# Redesigning a nanobody against a surface-adhesin protein E-like domain

The starting design is a 121-residue nanobody set against a surface-adhesin protein E-like domain-containing protein from Caulobacteraceae.

Target: MRPAAAALIAIATVASSGLASAQSSYLWEELGSSDGMTVSYNPLTVRHTDGQVSFLEKVSFASPVPISNGKKMSYYTVEMTIACAADTYAHANYTVYGGDGDVIPNVQDPTPAGMNPIPPEGAPIAFKAKFCK

Starting design: QVQLVESGGGLVQAGGSLRLSCAASGFDVSVWRMEWYRQAPGKEREGVAALFPGGHGTRYADSVKGRFTISRDNAKNTVYLQMNSLKPEDTAVYYCNVSGGFTSRSSDDYWGQGTQVTVSA

Predicted complex (target, then binder):
Amino acid sequence: MRPAAAALIAIATVASSGLASAQSSYLWEELGSSDGMTVSYNPLTVRHTDGQVSFLEKVSFASPVPISNGKKMSYYTVEMTIACAADTYAHANYTVYGGDGDVIPNVQDPTPAGMNPIPPEGAPIAFKAKFCK
Amino acid sequence: QVQLVESGGGLVQAGGSLRLSCAASGFDVSVWRMEWYRQAPGKEREGVAALFPGGHGTRYADSVKGRFTISRDNAKNTVYLQMNSLKPEDTAVYYCNVSGGFTSRSSDDYWGQGTQVTVSA
């Protein structure tokens, strides 16, 4: 970076390369809470393409969930895709986190591959209501 | 490989009880929302009960509230549906499912084969 361009790029680099903005956090917008679970999504990840919407979802648990490997899950994230007209959704890149924020490896996502019908309750139907007209 | 195996169905008189089992393999039932669905002849598969991870609660269809109880045994990686005060309208094939709560045949690889419950008048 040249000195004069570095002054302009330092402002844009602070904003665009995640300097000051990344320090302020991922923004998680809370969709709702029920039964000790809080569903959130990251608005900066929302993409609308070809009648579909995709975003990063987070599900947080009021009490850490004991799992069979001896660890406790505090939250998970998953990429959600909703096909508004087809009334279907998909999961990708499911990741489980402990209370210290460390990834808990080797927890299988049992969700069937591809697009699945949106159930009558739960996060997918609530996100459909939010993002689909 | 994810598999779900339902058992415990049968023929019972109205007012009777049954306990269904769903033995899971290839994933941890404690991590995921586990659900029971049923399908009567000529009808779409419908949700009956849901069990949220880590004891965060349960949900029931209005038609079964107070009669059915969903539970889990983490050591056996198995989910149960205790069905009491059975009615003829509870006659169906019962399926367990994990996350997503859906009724598509294209997803049958993740549903069990089901267990028949028949309630005679």

Numbering is sequential along each chain, with no antibody scheme. Structures and binding changes alike come from computer prediction, not measurement.

In the binder's CDR1, Phe27 and Trp32 lie against target Pro110, and Asp28 hydrogen-bonds to target Ser68. In CDR2, Phe52 rests on target Asp35 and Met37, Pro53 and His56 meet target Phe61, and Arg59 forms salt bridges with target Asp35 and Glu121. In CDR3, Val98 and Tyr110 touch target Pro110 and Pro112, respectively.

## F52Y and G100F

Are F52Y and G100F worth making? Probably not; binding is predicted to fall, so the starting design remains the incumbent, the best so far. Binder Phe52, beside target Asp35 and Met37, gains a hydroxyl, while Gly100, which grazes target Tyr89, gains a ring. No reliable pose emerges to show which does the harm.

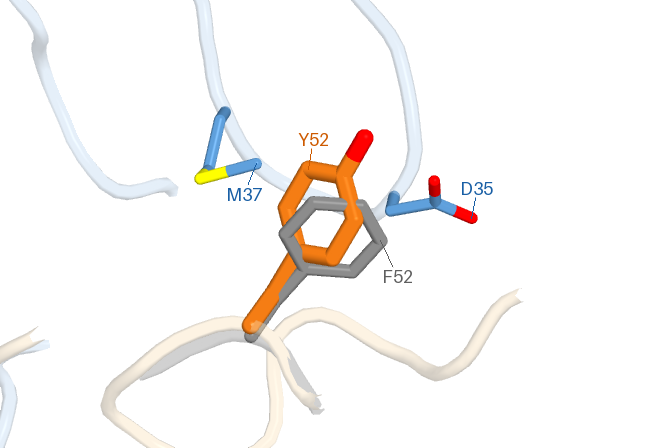
F52Y overlaid on the earlier pose, with the old side chain gray, the new one orange, and target Asp35 and Met37 blue. Here and below, any dashes link polar atoms that lie close in one sampled model; the text counts only contacts that most of the models share.

## G54N and Y110H

Do G54N and Y110H damage the interface? Yes, predicted binding suffers. In the incumbent, Gly54 skims target Val65 and Tyr110 covers target Pro112. Losing glycine's flexibility or tyrosine's larger ring could matter, but this design cannot be placed with confidence.

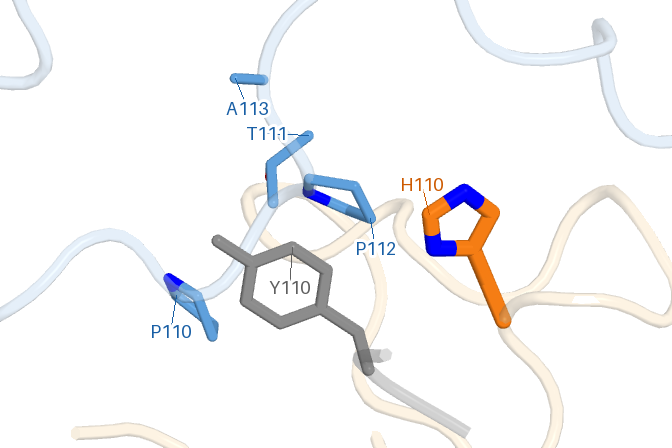
Y110H overlaid on the earlier pose, near target Pro110, Thr111 and Pro112.

## G100K and G101D

Does the design with G100K and G101D bind less well than the incumbent? No, it is predicted to bind better, and both replacements carry forward. The glycines hardly reach the target. In a shifted pose, binder Lys100 lies against target His91 and hydrogen-bonds to target Thr111, while binder Asp101 meets target His91 and Pro124. Together they seem to fill underused space.

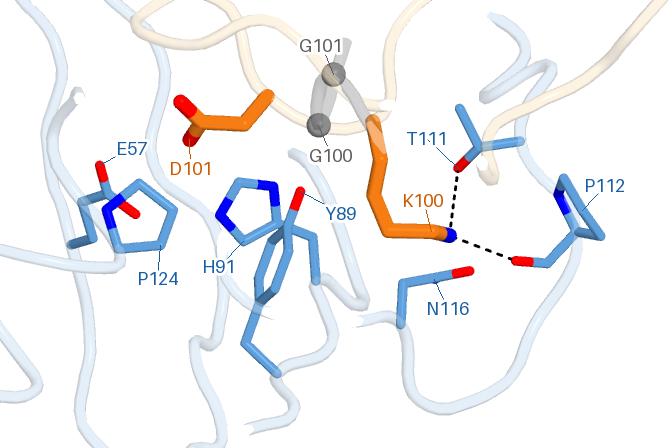
G100K and G101D among target His91, Thr111 and Pro124.

## F27S and S104K

What do F27S and S104K do to the strength of the complex? They are predicted to weaken it greatly. The binder gives up the ring that covers target Gln108 and Pro110, and puts a long, charged chain where serine touches target Pro119. Either could be costly, and no dependable pose is available.

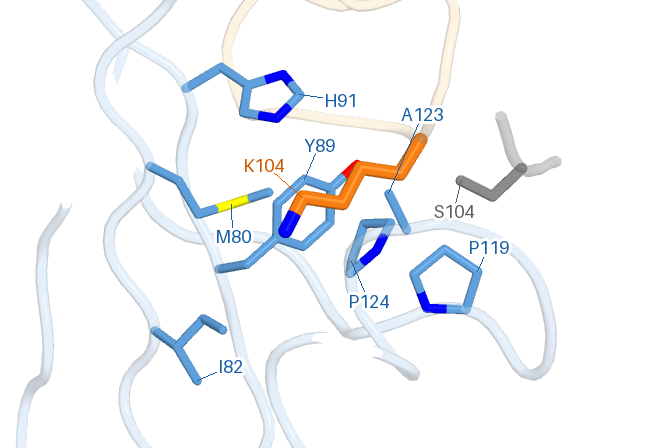
S104K overlaid on the earlier pose, near target Tyr89, Pro119 and Pro124.

## D101G and T103G

Does binding get worse or better with D101G and T103G? Worse, by the prediction. The incumbent's Asp101 sits against target His91 and Pro124, and its Thr103 against target Gly122 and Ala123. Glycines remove those side chains and probably loosen the loop, though the resulting pose is uncertain.

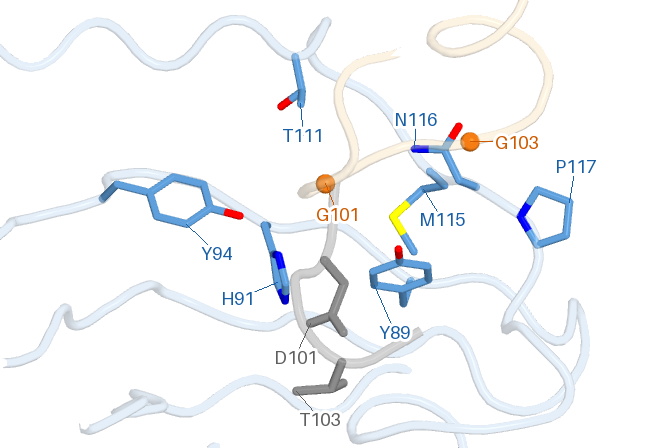
D101G and T103G overlaid on the earlier pose, with target Tyr89, His91 and Tyr94.

## D101N and R105T

How do D101N and R105T change binding? They are expected to leave it about as it is, and the incumbent stays. Binder Asn101 keeps aspartate's contact with target Pro124 and trades packing on target His91 for a hydrogen bond to target Tyr89. Binder Arg105 only brushes target Pro119, whereas threonine touches target Pro3. A negative charge at 101 appears dispensable here.

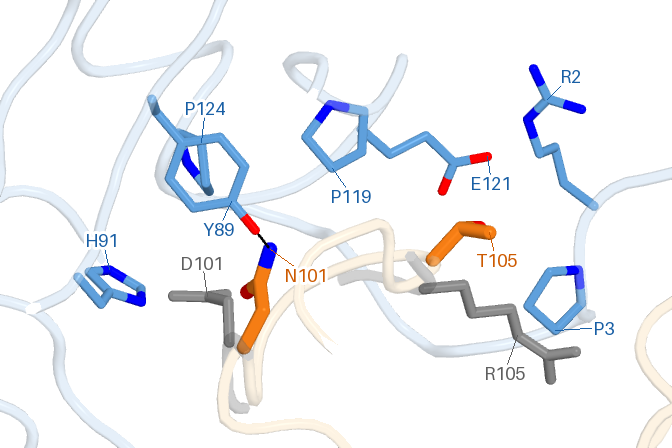
D101N and R105T with target Pro3, Tyr89, His91 and Pro124.

## D101Y and R105T

Is it worth combining D101Y with R105T? Probably not; predicted binding falls steeply, leaving no trustworthy pose. This design differs from the previous one only at binder position 101, which singles out tyrosine. Its ring is plausibly too large for the space aspartate occupies beside target His91 and Pro124.

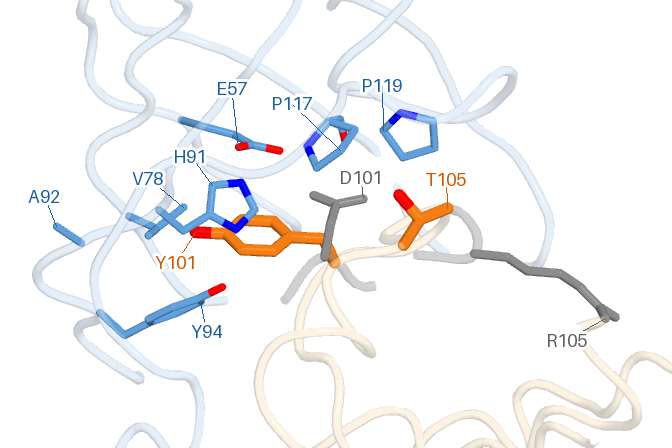
D101Y and R105T overlaid on the earlier pose, with target Glu57, His91 and Pro119.

## P53G and D101E

Do P53G and D101E harm the interface? Yes, computed binding suffers badly. Glycine removes the binder's rigid proline contact with target Val65, and glutamate may carry its charge closer to target Glu57 than aspartate does. Without a firm pose, both explanations remain guesses.

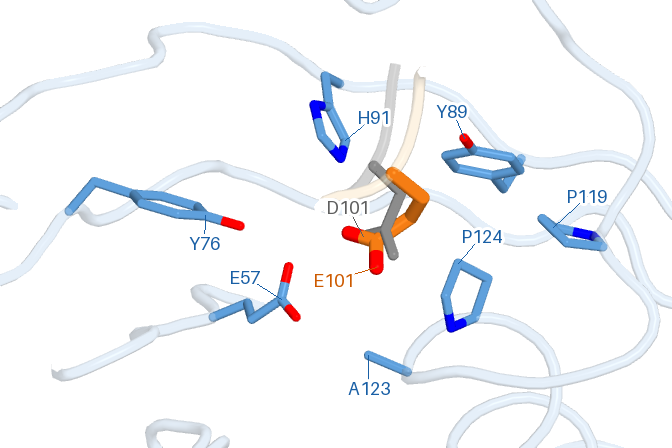
D101E with target Glu57, His91 and Pro124.

## S30Q and F102S

Does the design with S30Q and F102S bind less well than the incumbent? No, it is predicted to bind far better and becomes the incumbent. Yet binder position 30 loses its hydrogen bonding to target Ser68, and position 102 its packing on target Phe61 and Tyr76, so the local contacts do not explain the gain. Elsewhere, binder Phe52, Pro53 and Arg105 settle onto target Asp35, Phe61 and Pro120, respectively, suggesting that the loops seat better overall.

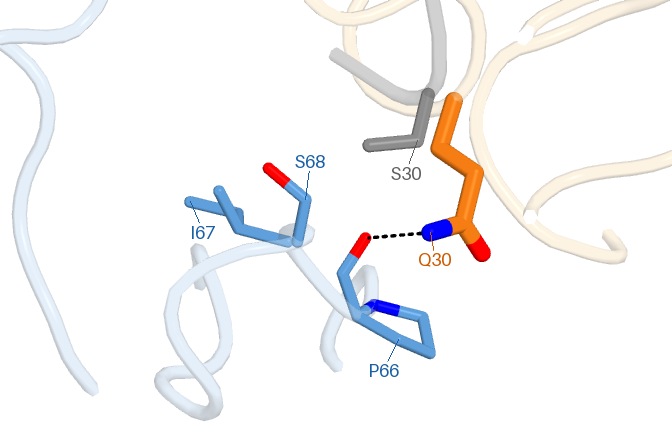
S30Q beside target Pro66, Ile67 and Ser68.

## F52L and D108N

What do F52L and D108N do to the complex? They strengthen it in the prediction, and both are kept. Binder Leu52 stays on target Asp35 but lets go of target Met37, and binder Asn108 loses aspartate's hydrogen bond to target Asn116. Meanwhile binder Lys100 gains a hydrogen bond to the backbone of target Gly114, so the benefit may be indirect.

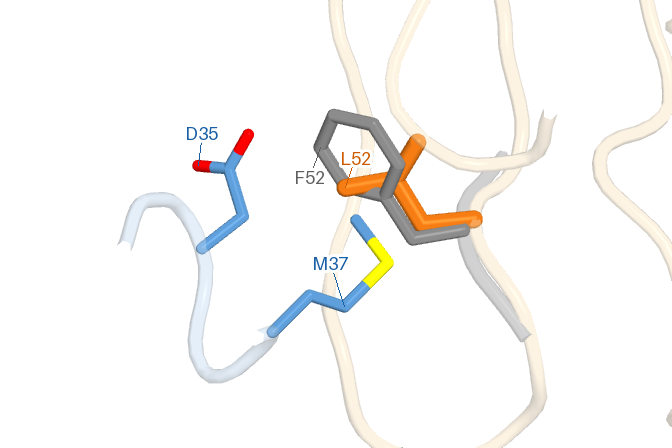
F52L beside target Asp35 and Met37.

## G26H and K100Y

Is binding worse or better with G26H and K100Y? Much worse, as modelled. Binder position 26 merely grazes target Gln108 either way. The incumbent's Lys100 hydrogen-bonds to target Asn116 and the backbone of target Pro112 and Gly114. Tyrosine packs in the same area without those bonds, suggesting that bulk cannot substitute for lysine's charged tip.

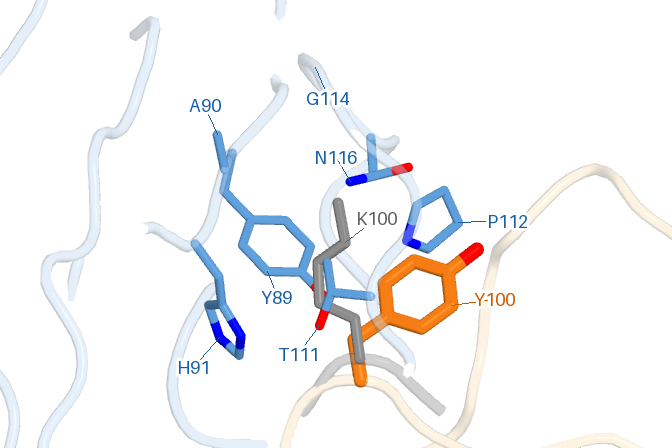
K100Y among target Tyr89, Pro112, Gly114 and Asn116.

## K100L and N108D

How do K100L and N108D alter binding? They are predicted to erode it severely. Binder Leu100 still packs against target Tyr89 and Thr111, but its hydrocarbon side chain cannot supply lysine's hydrogen bonds. Binder Asp108 hardly touches the target and does not recover its bond to target Asn116. Losing lysine is the likelier cause, though it is not isolated.

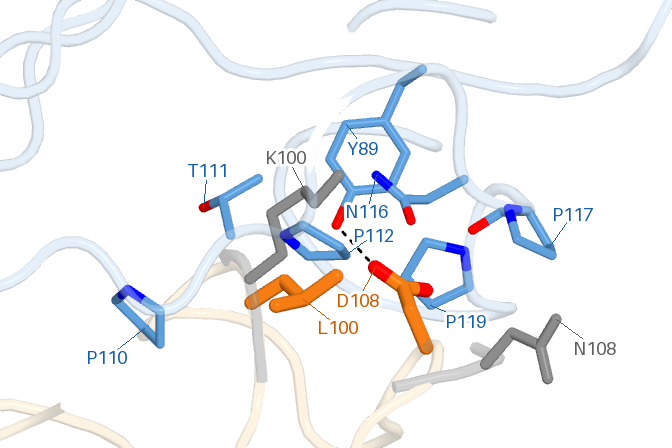
K100L and N108D with target Tyr89, Thr111, Asn116 and Pro117.

## Q30V and T103S

Are Q30V and T103S worthwhile? Probably not; a drop in binding is predicted. Binder position 30 moves its contact from target Pro66 to target Val65 and Ile67. Binder Ser103 keeps the hydrogen bond to target Ala123 but, lacking threonine's methyl group, loses target Met37. Binder Lys100 also loses its bonds to target Gly114 and Asn116, which may contribute.

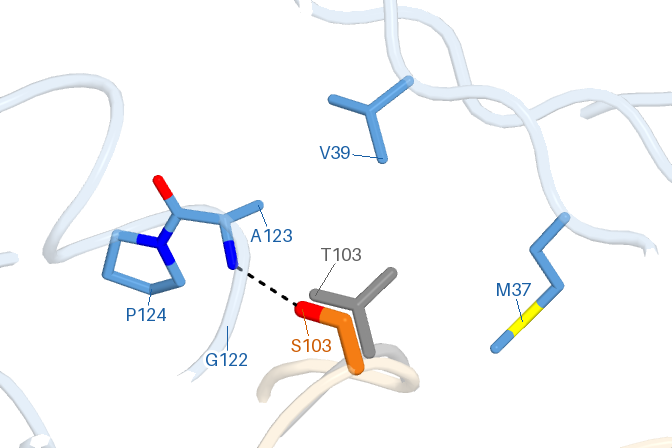
T103S near target Met37 and Ala123.

## G26Y and S104N

Do G26Y and S104N damage the interface? Yes, binding is expected to suffer. Binder Tyr26, like glycine, only skims target Gln108, while binder Asn104 keeps target Pro119 and adds target Gly122. The cost may lie nearby, as binder Lys100 loses hydrogen bonds to target Gly114 and Asn116, and binder Asp101 its bond to target His91.

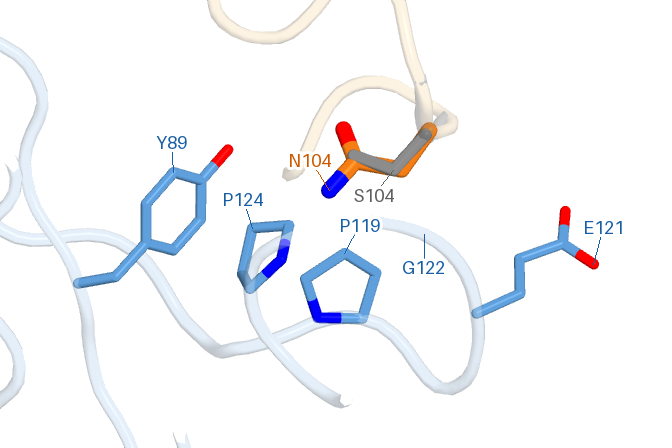
S104N near target Pro119 and Gly122.

## D101N and S107Y

Does the design with D101N and S107Y bind less well than the incumbent? Yes, less well according to the prediction. Binder Asn101 keeps the hydrogen bond to target His91 and removes a like charge near target Glu57, but loses packing on target Tyr89. Binder Tyr107 spreads beyond serine's contact with target Pro117 onto target Pro119 and Pro120. Any benefit seems outweighed as binder Lys100 again loses its bonds to target Gly114 and Asn116.

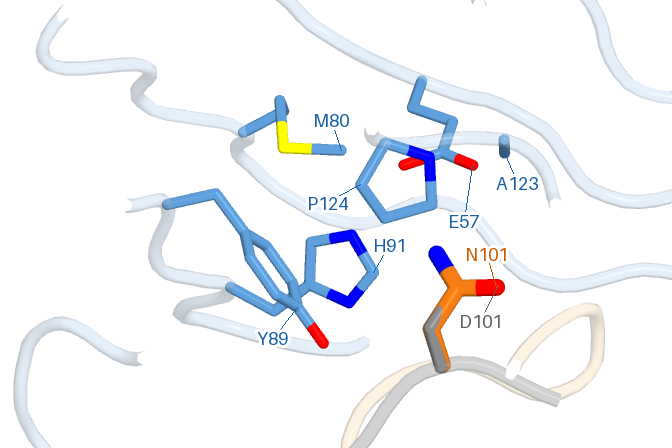
D101N among target Glu57, Tyr89 and His91.

## K100G and S102F

What do K100G and S102F do to the strength of the complex? They are predicted to weaken it sharply, so the incumbent stands. Binder Gly100 makes backbone hydrogen bonds to target His91 and Tyr94, but lysine's side-chain contacts vanish. Binder Phe102 returns to target Phe61 and Tyr76, where serine makes little contact. Each replacement undoes part of an earlier gain, and their shares cannot be separated.

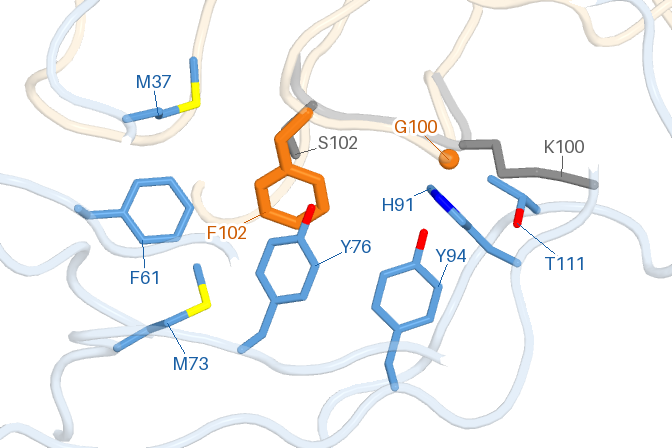
K100G and S102F with target Phe61, Tyr76, His91 and Tyr94.

## S30Q, F52L, G100K, G101D, F102S and D108N together

The best design overall carries these replacements. It has a confidently modelled interface and is predicted to bind far better than the start.

Final design: QVQLVESGGGLVQAGGSLRLSCAASGFDVQVWRMEWYRQAPGKEREGVAALLPGGHGTRYADSVKGRFTISRDNAKNTVYLQMNSLKPEDTAVYYCNVSKDSTSRSSNDYWGQGTQVTVSA

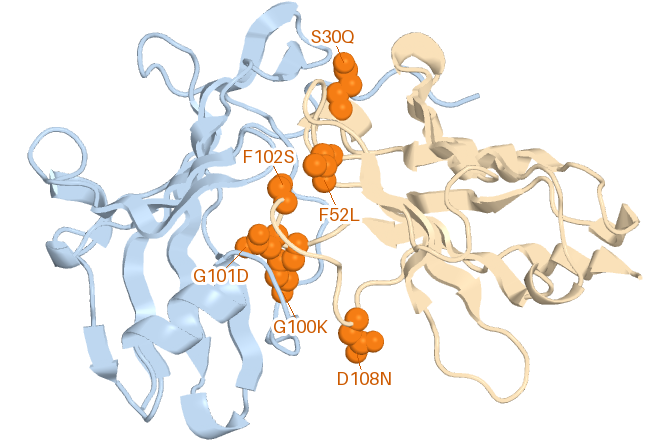
The whole final complex, with the target pale blue, the binder pale orange and the changed side chains as orange spheres.

## What this target wants from a binder

The predictions favor lysine at binder position 100, where its long chain lies along target Tyr89, His91 and Thr111 and its tip can bond to the target loop containing Gly114 and Asn116. Position 101 suits a short polar side chain, aspartate or possibly asparagine. The favored CDR3 continues with a small serine at 102, a threonine at 103 that both packs and hydrogen-bonds, and serines at 104 and 107 against target prolines.

Around this loop, the best design keeps aromatic Phe27 and Trp32 on target Pro110, Asp28 bonded to target Ser68, Pro53 and His56 on target Phe61, and Arg59 and Arg105 paired with target Asp35 and Glu121. Binder Gln30, Leu52 and Asn108 accompany gains, but because replacements come in pairs, most single-position preferences are inferences.

The predictions disfavor designs with glycine, leucine or an aromatic ring at 100, tyrosine or glutamate at 101, or phenylalanine at 102. They also argue against adding packing elsewhere when it costs binder Lys100 its hydrogen bonds.